Interviewer: What is the target?

Designer: It is TsaE, a tRNA threonylcarbamoyladenosine biosynthesis protein from the Microgenomates group. The site spans strands, loops and helical residues, mixing hydrophobic side chains with charged ones.

Interviewer: Here is the target sequence: MEKVTREFTSKSAEETKSFAKNLAKKIKAGEIVALYGSLGAGKTTFVQGLVAGLGYEGRVFSPTFIFVRPYKLANSKHPPARLRQANRAGKTGNRKQKGKIKTLYHIDLYRVEKETDLKTLGIEEFLADKDAASVIEWPEKIDKILPKETIKIKIEIIGENERRIKVDE

And here is the starting antibody Fv: VH: QVQLQESGPGLVEPSGTLSLTCAVSGGSSISGYMWTWVRQTPGTGLEWIGEINGDDQTLYNPSLKSRVTISVDKSKNQFSLKLSSVIAADTAAYYCARQQQMGNGLAYWGQGTLVTVSS VL: DIQMTQSPSSLSASVGDRVSITCRASQNVSKFLNWYQQKPGKAPKLLINAAKKLQSGVPSRVSGSGSGTDFTLTISSLQSEDFATYYCQQRFDDPLTFGQGTKVEIK

Co-folded model of the target and the binder:
């Protein structure tokens, strides 16, 4: 897969969410998204857009205190009624079935201090799940174990409401 | 090392409000962790009520959501449970708990307090 | 809600026995499965996180296995302190749900 760098300037949390929502269309099972950026850069806002683009409608907030939070994505068998798309049109274009991603793991490594913590949390096992995708906040804690095909995203603060989002696909 | 202690009235009248407080001691700052209420009855077993984190974000069991409030008092290092409009089925042992430091299980528990809803 | 079903509801065993308790989830919970031990009059005690990660201070005779929908707690050589009720609990989807419990009694 060719690496392509894209850049987007976001002027609001809503624009950040919309960008992430569109990016979600390209994410497939087994893929890993690494979100780089300082505290307050908008990483969790980005994740809110990403999960929404994958069809999740529940509450999304950073799992800083639990490290890993799964989001069960709609499969044709068990979505919430308002998210079930299969019976409306019999359509293959159900956006909740992007490459058959069953789960998104939202991982926040902010509080990780030691490499032994990573083994205790079982991070490598989550990243190896071929039926899931992962989005990782504070991925610099695990740079050495990230696959080379990891989608890397950097969110830079460039103004009070402005962010520069760089995506290395 | 961290200690949790539930307190509050053991008897509540039907339609009243169940109100419990969990005091946290032994070095854990309330704002650094995830805090949980669980109840237990002989008939229904263990039931998760809800949780609150250091940013005052809450998650509630949908079956109780309309009646439950969990809140934090950082100055007292306490968190609390209010359950309104109680019925006999709310009679249970109520536990407060703290999540693991490295994981998502409930590693530290209070001793539990029995709350009876009298008919 | 994800239903957690434990088997058996109770069992009788002697010290030294190998016992296994199963937990079945109504939906895939990946490895987001915890095990607790509870003795009469006490709060539950976390034994295992993430299906198989033993907590500090839990003896090595206790083990967990499984992923997805089928999980097992095994005590390889039962000791007197292991007579208790055991609960599984999923944290994959809200609300967090527990199994109904398995009581391990002295024969």
């Amino acid at each position: 897969m060719e690496k392509v760098t894209r850049e987007f300037t976001s002027k609001s949390a809503e624009e950040t969410k919309s960008f992430a929502k569109n990016l979600a269309k390209k994410i497939k099972a087994g893929e890993i998204v690494a979100l780089y950026g300082s505290l307050g850069a908008g990483k969790t806002t980005f994740v809110q857009g990403l999960v929404a683009g994958l069809g999740y409608e529940g509450r999304v907030f950073s799992p800083t205190f639990i490290f890993v939070r799964p989001y069960k994505l709609a499969n044709s068998k068990h979505p919430p009624a308002r998210l079930r798309q299969a019976n409306r049109a019999g359509k293959t274009g159900n956006r909740k079935q992007k490459g058959k991603i069953k789960t998104l793991y939202h991982i926040d490594l902010y509080r990780v201090e030691k490499e032994t913590d990573l083994k205790t949390l079982g991070i490598e096992e989550f990243l190896a799940d071929k039926d899931a995708a992962s989005v990782i906040e504070w991925p610099e804690k695990i740079d050495k174990i990230l696959p080379k095909e990891t989608i890397k995203i950097k969110i830079e603060i460039i103004g009070e409401n402005e962010r520069r989002i760089k995506v290395d696909e | 090392q961290v200690q949790l202690q539930e307190s509050g009235p053991g008897l509540v009248e039907p339609s009243g409000t169940l109100s419990l407080t969990c005091a946290v001691s032994g070095g854990s700052s309330i704002s650094g962790y995830m805090w949980t209420w669980v109840r237990q009855t002989p008939g229904t077993g263990l039931e998760w009520i809800g949780e609150i984190n250091g940013d005052d974000q809450t998650l509630y069991n949908p079956s109780l959501k309309s009646r439950v409030t969990i809140s934090v008092d950082k100055s007292k290092n306490q968190f609390s449970l209010k359950l309104s409009s109680v019925i006999a089925a709310d009679t249970a042992a109520y536990y407060c708990a703290r999540q693991q430091q490295m994981g998502n299980g409930l590693a530290y528990w209070g001793q539990g307090t029995l709350v009876t809803v009298s008919s | 809600d994800i239903q957690m079903t434990q088997s058996p509801s109770s069992l009788s065993a002697s010290v030294g026995d190998r016992v296994s308790i199963t937990c079945r989830a109504s939906q895939n919970v990946s490895k987001f499965l915890n095990w607790y031990q509870q003795k009469p009059g006490k709060a539950p005690k976390l034994l295992i996180n993430a299906a198989k990660k033993l907590q500090s201070g839990v003896p090595s005779r206790v083990s967990g296995s499984g992923s997805g929908t089928d999980f097992t707690l095994t005590i390889s050589s039962l000791q007197s302190e292991d007579f208790a009720t055991y609960y599984c609990q999923q944290r994959f989807d809200d609300p967090l749900t527990f199994g109904q419990g398995t009581k391990v009694e002295i024969k």

Numbering runs sequentially along each chain. Binder residues carry VH or VL, and all others are the target's. What do the answers rest on?

Designer: All structures and binding outcomes are computed estimates, and none has been measured.

Interviewer: Take VH M102G/VL D94E. VH Met102 in CDR-H3 rests against Phe67, Asp117 and Leu121, and VL Asp94 in CDR-L3 forms a salt bridge with Arg69. Is this mutant predicted to improve on the start?

Designer: Yes, and it becomes the working design. VH Gly102 makes a backbone-to-backbone hydrogen bond with Phe65. VL Glu94 keeps the Arg69 bridge and reaches Tyr56, though VL Lys52 loses its bridge to Glu125. Glycine may let the loop approach closer while glutamate adds reach, but neither can be credited alone.

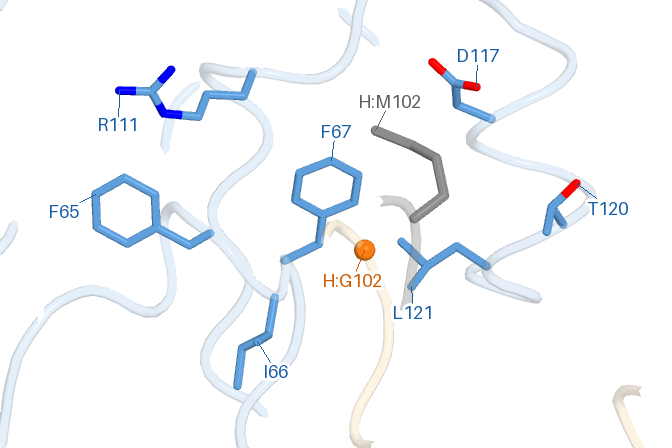
VH M102G near Phe65, Phe67, Asp117 and Leu121, with the old side chain gray, the new one orange and target residues blue. In every panel, a dashed line is a polar contact in that particular model; the text counts only contacts that most of the models share.

Interviewer: VL Lys31 in CDR-L1 pairs with Glu125. Would you expect VL K31L to help engagement?

Designer: No, predicted engagement seems unaffected. The leucine lies against Glu125 and Phe126, perhaps making up for the salt bridge. The working design keeps lysine.

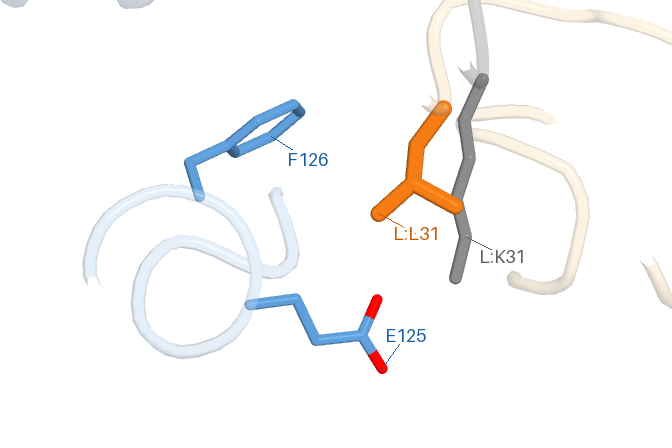
VL K31L beside Glu125 and Phe126.

Interviewer: VH Thr58 in CDR-H2 hydrogen-bonds to Arg59 through both backbone and side chain. How does VH T58S affect the favourability of binding?

Designer: It is predicted to stay about level. Serine preserves that bonding, so the methyl group seems dispensable. Elsewhere, VL Ser30 loses its bond to Tyr105. Threonine stays.

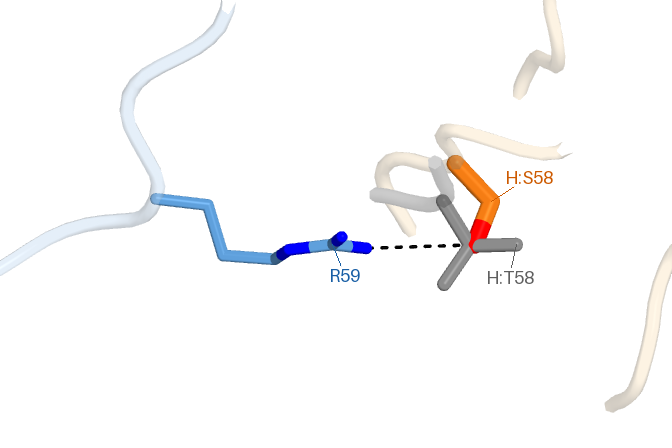
VH T58S beside Arg59.

Interviewer: VL Gln27 in CDR-L1 hydrogen-bonds to Lys72. How does VL Q27R bind compared with the working design?

Designer: Far more weakly in the prediction, so it is dropped. The arginine presses against Lys72, putting positive charges together. Repulsion probably outweighs the regained bridge between VL Lys52 and Glu125.

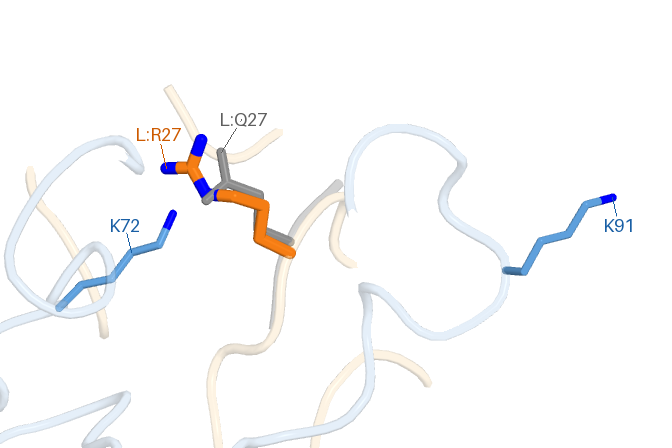
VL Q27R with Lys72 and Lys91.

Interviewer: VL Phe92 in CDR-L3 covers Pro70, Lys72 and Thr103. Is VL F92I affinity-enhancing, reducing or neutral?

Designer: Neutral, as modelled, and phenylalanine stays. Isoleucine retains only Pro70, while VL Asn28 gains a backbone bond to Lys72 and VL Gln27 trades its hydrogen bond for packing. A smaller hydrophobic group appears sufficient.

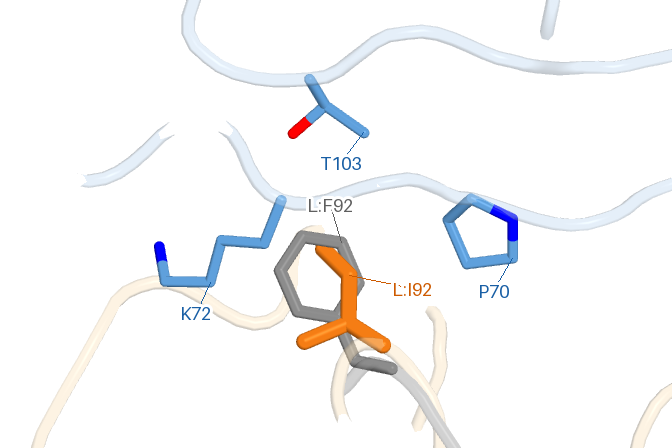
VL F92I with Pro70, Lys72 and Thr103.

Interviewer: VH Ser31 in CDR-H1 only grazes Phe65. What does VH S31G do to complex formation?

Designer: It is predicted to leave it unaffected and is not kept. Glycine is just as peripheral, so there was probably little to lose.

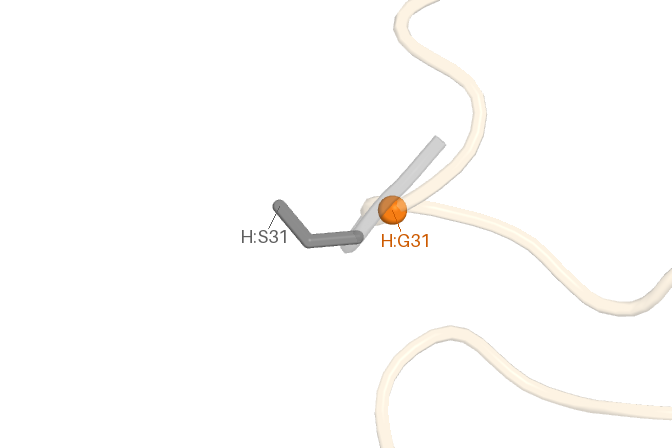
VH S31G, with no target residue close enough to draw.

Interviewer: VH Gly54 in CDR-H2 also just brushes Phe65. Is VH G54L a predicted improvement?

Designer: No, it is roughly equal, so glycine remains. The leucine finds no lasting contact, and VH Tyr33 replaces VH Asn53 against Phe65, apparently an even exchange.

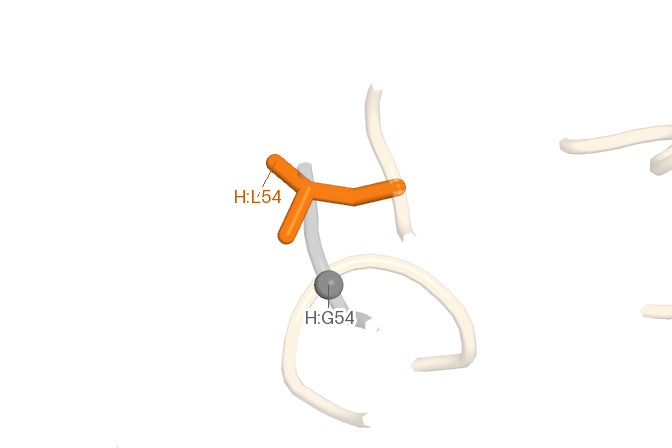
VH G54L, with no target residue within drawing range.

Interviewer: Back to VL Phe92, on Pro70, Lys72 and Thr103. Should VL F92Q help engagement?

Designer: No, it should hinder it severely, and it is discarded. The prediction yields no reliable binding arrangement, so I cannot describe new contacts. Since isoleucine is tolerated, the likely problem is a polar amide where Pro70 needs hydrophobic cover.

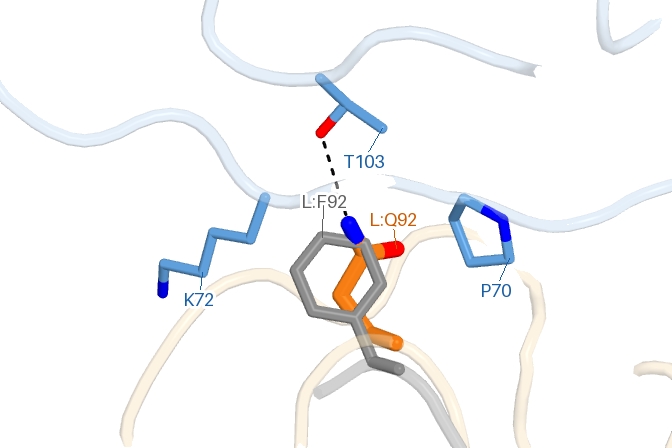
VL F92Q with Pro70, Lys72 and Thr103.

Interviewer: VH Leu59 in CDR-H2 leans on Phe61. How does favourability respond to VH L59N?

Designer: The computed change is negligible, and leucine stays. Asparagine hydrogen-bonds to Arg59, while VH Thr58 loses a bond there. VH Gly102 switches from Phe65 to Leu121, and VL Lys53 takes over Glu125 from VL Lys31. The exchanges seem to cancel.

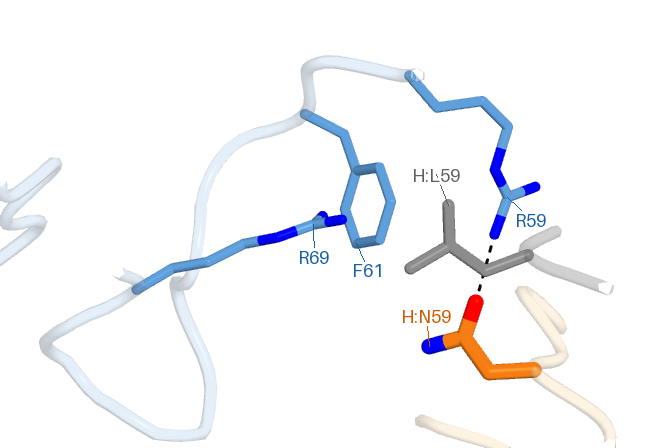
VH L59N with Arg59, Phe61 and Arg69.

Interviewer: VL Ser30 in CDR-L1 hydrogen-bonds to Tyr105. How does VL S30K compare?

Designer: It is predicted to bind more tightly and becomes the working design. The lysine forms a salt bridge with Asp129, and VL Lys31 settles against Glu125, although VH Asn53 leaves Phe65. A long, positive side chain plausibly suits this acidic loop, which serine cannot reach.

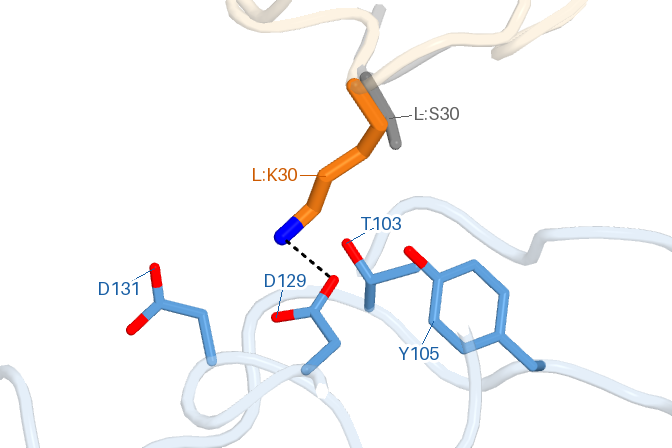
VL S30K with Thr103, Tyr105, Asp129 and Asp131.

Interviewer: VH Ser31 still skims Phe65. How would you categorise VH S31L?

Designer: As affinity-neutral in the prediction, so serine stays. Leucine hardly reaches Phe65 either. Given the glycine result, size seems unimportant here.

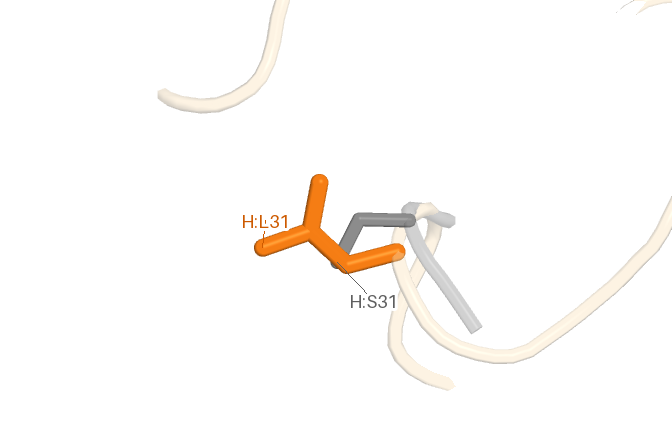
VH S31L, with no target residue near enough to show.

Interviewer: VL Phe32 in CDR-L1 nestles against Pro70, Tyr105 and Phe126. What is the forecast for complex formation with VL F32L?

Designer: It is predicted to be disfavoured, so phenylalanine remains. Leucine holds Pro70 and Phe126 but loses Tyr105. VL Lys53 also loses its bonds to the backbone of Thr120 and Leu121, and new packing elsewhere does not compensate. Leucine probably fills this aromatic patch less well.

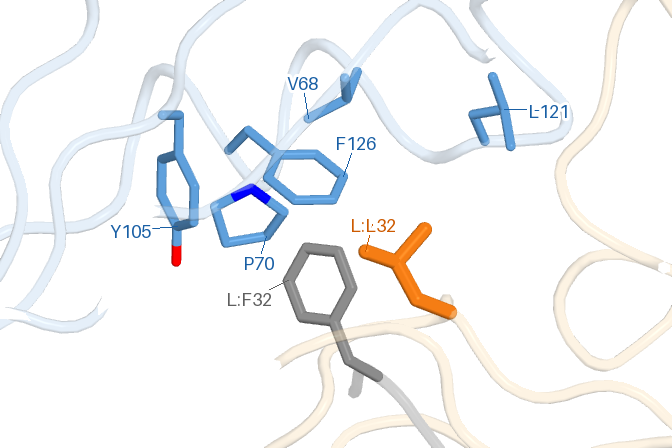
VL F32L with Val68, Pro70, Tyr105, Leu121 and Phe126.

Interviewer: VH Thr58 still holds Arg59 by backbone and side chain. Is VH T58L predicted to do better?

Designer: No, about the same, and it is not adopted. Only the backbone bond survives, suggesting that the hydroxyl, like the methyl, is optional.

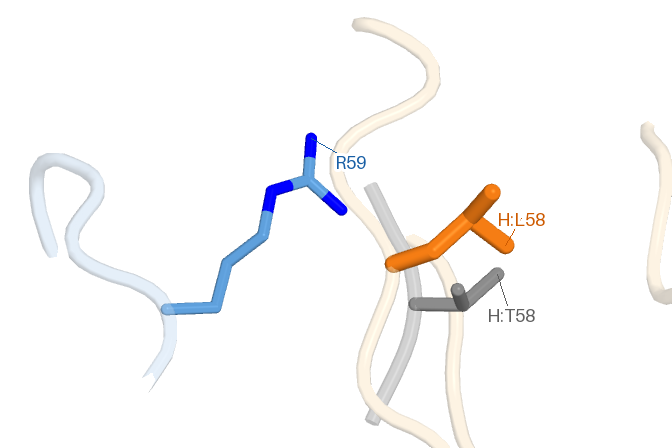
VH T58L beside Arg59.

Interviewer: VH Gly103 in CDR-H3 scarcely meets Ile66. Would you expect VH G103I to help?

Designer: Yes, it should help, and it joins the working design. The isoleucine itself hardly touches Ile66. VH Tyr33 gains packing on Phe65, while VL Lys31 loses packing on Glu125. The contacts do not really explain the gain, though isoleucine might restrain the loop.

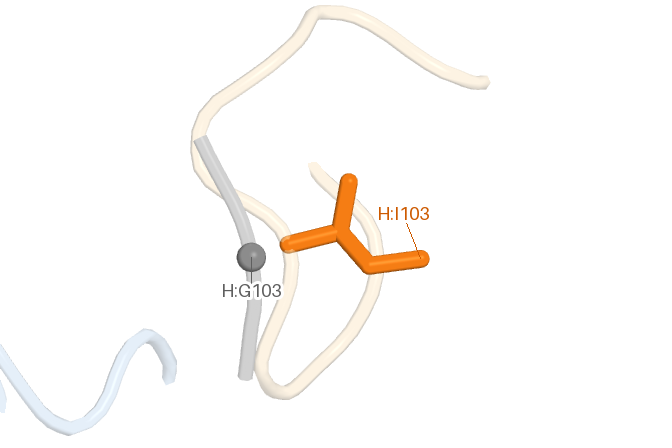
VH G103I, with no target residue close enough to draw.

Interviewer: VL Phe32 still sits against Pro70, Tyr105 and Phe126. How does VL F32S affect favourability?

Designer: It goes down sharply in the prediction, and the edit is rejected. Serine keeps only a glancing contact with Phe126, and the binder shifts. VH Tyr33 leaves Phe65 and VH Met34 leaves Phe61, although other residues pick up Phe65. Alongside the milder loss with leucine, this suggests the ring anchors the interface.

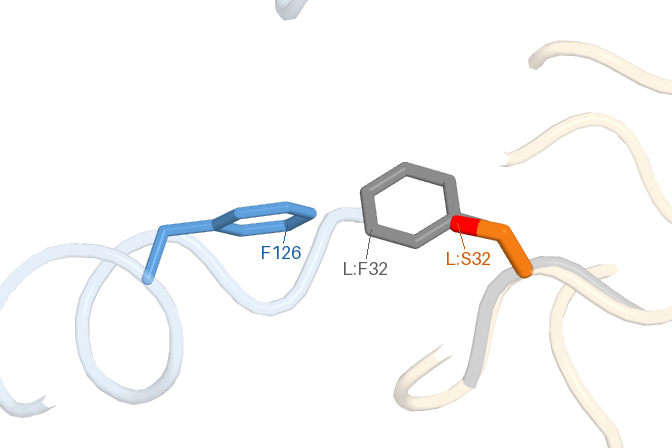
VL F32S near Phe126, with the old binder laid onto the new pose.

Interviewer: Which design is best overall?

Designer: The one carrying VH M102G/G103I and VL S30K/D94E. It is predicted to bind far better than the start, with a confidently modelled interface.

Its sequence is: VH: QVQLQESGPGLVEPSGTLSLTCAVSGGSSISGYMWTWVRQTPGTGLEWIGEINGDDQTLYNPSLKSRVTISVDKSKNQFSLKLSSVIAADTAAYYCARQQQGINGLAYWGQGTLVTVSS VL: DIQMTQSPSSLSASVGDRVSITCRASQNVKKFLNWYQQKPGKAPKLLINAAKKLQSGVPSRVSGSGSGTDFTLTISSLQSEDFATYYCQQRFDEPLTFGQGTKVEIK

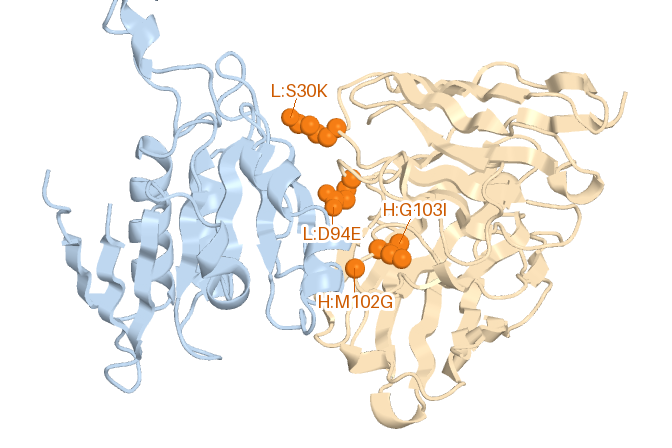
The final complex, with the target pale blue, the binder pale orange and side chains that differ from the start as orange spheres.

Interviewer: What does this target want from a binder?

Designer: The predictions favour an aromatic ring at VL 32 against Pro70, Tyr105 and Phe126, and a hydrophobic side chain at VL 92 over Pro70. Around these, they favour lysine at VL 30 for Asp129 and a neutral residue such as glutamine at VL 27 beside Lys72.

They also favour glutamate at VL 94, facing Arg69 and Tyr56, together with glycine at VH 102 against the Phe65 backbone, though these appear only as a pair. Isoleucine at VH 103 is preferred to glycine, for unclear reasons. VH 31, 54, 58 and 59 and VL 31 tolerate the substitutions tried. The changes to avoid are positive charge at VL 27, a polar side chain at VL 92 and a smaller one at VL 32.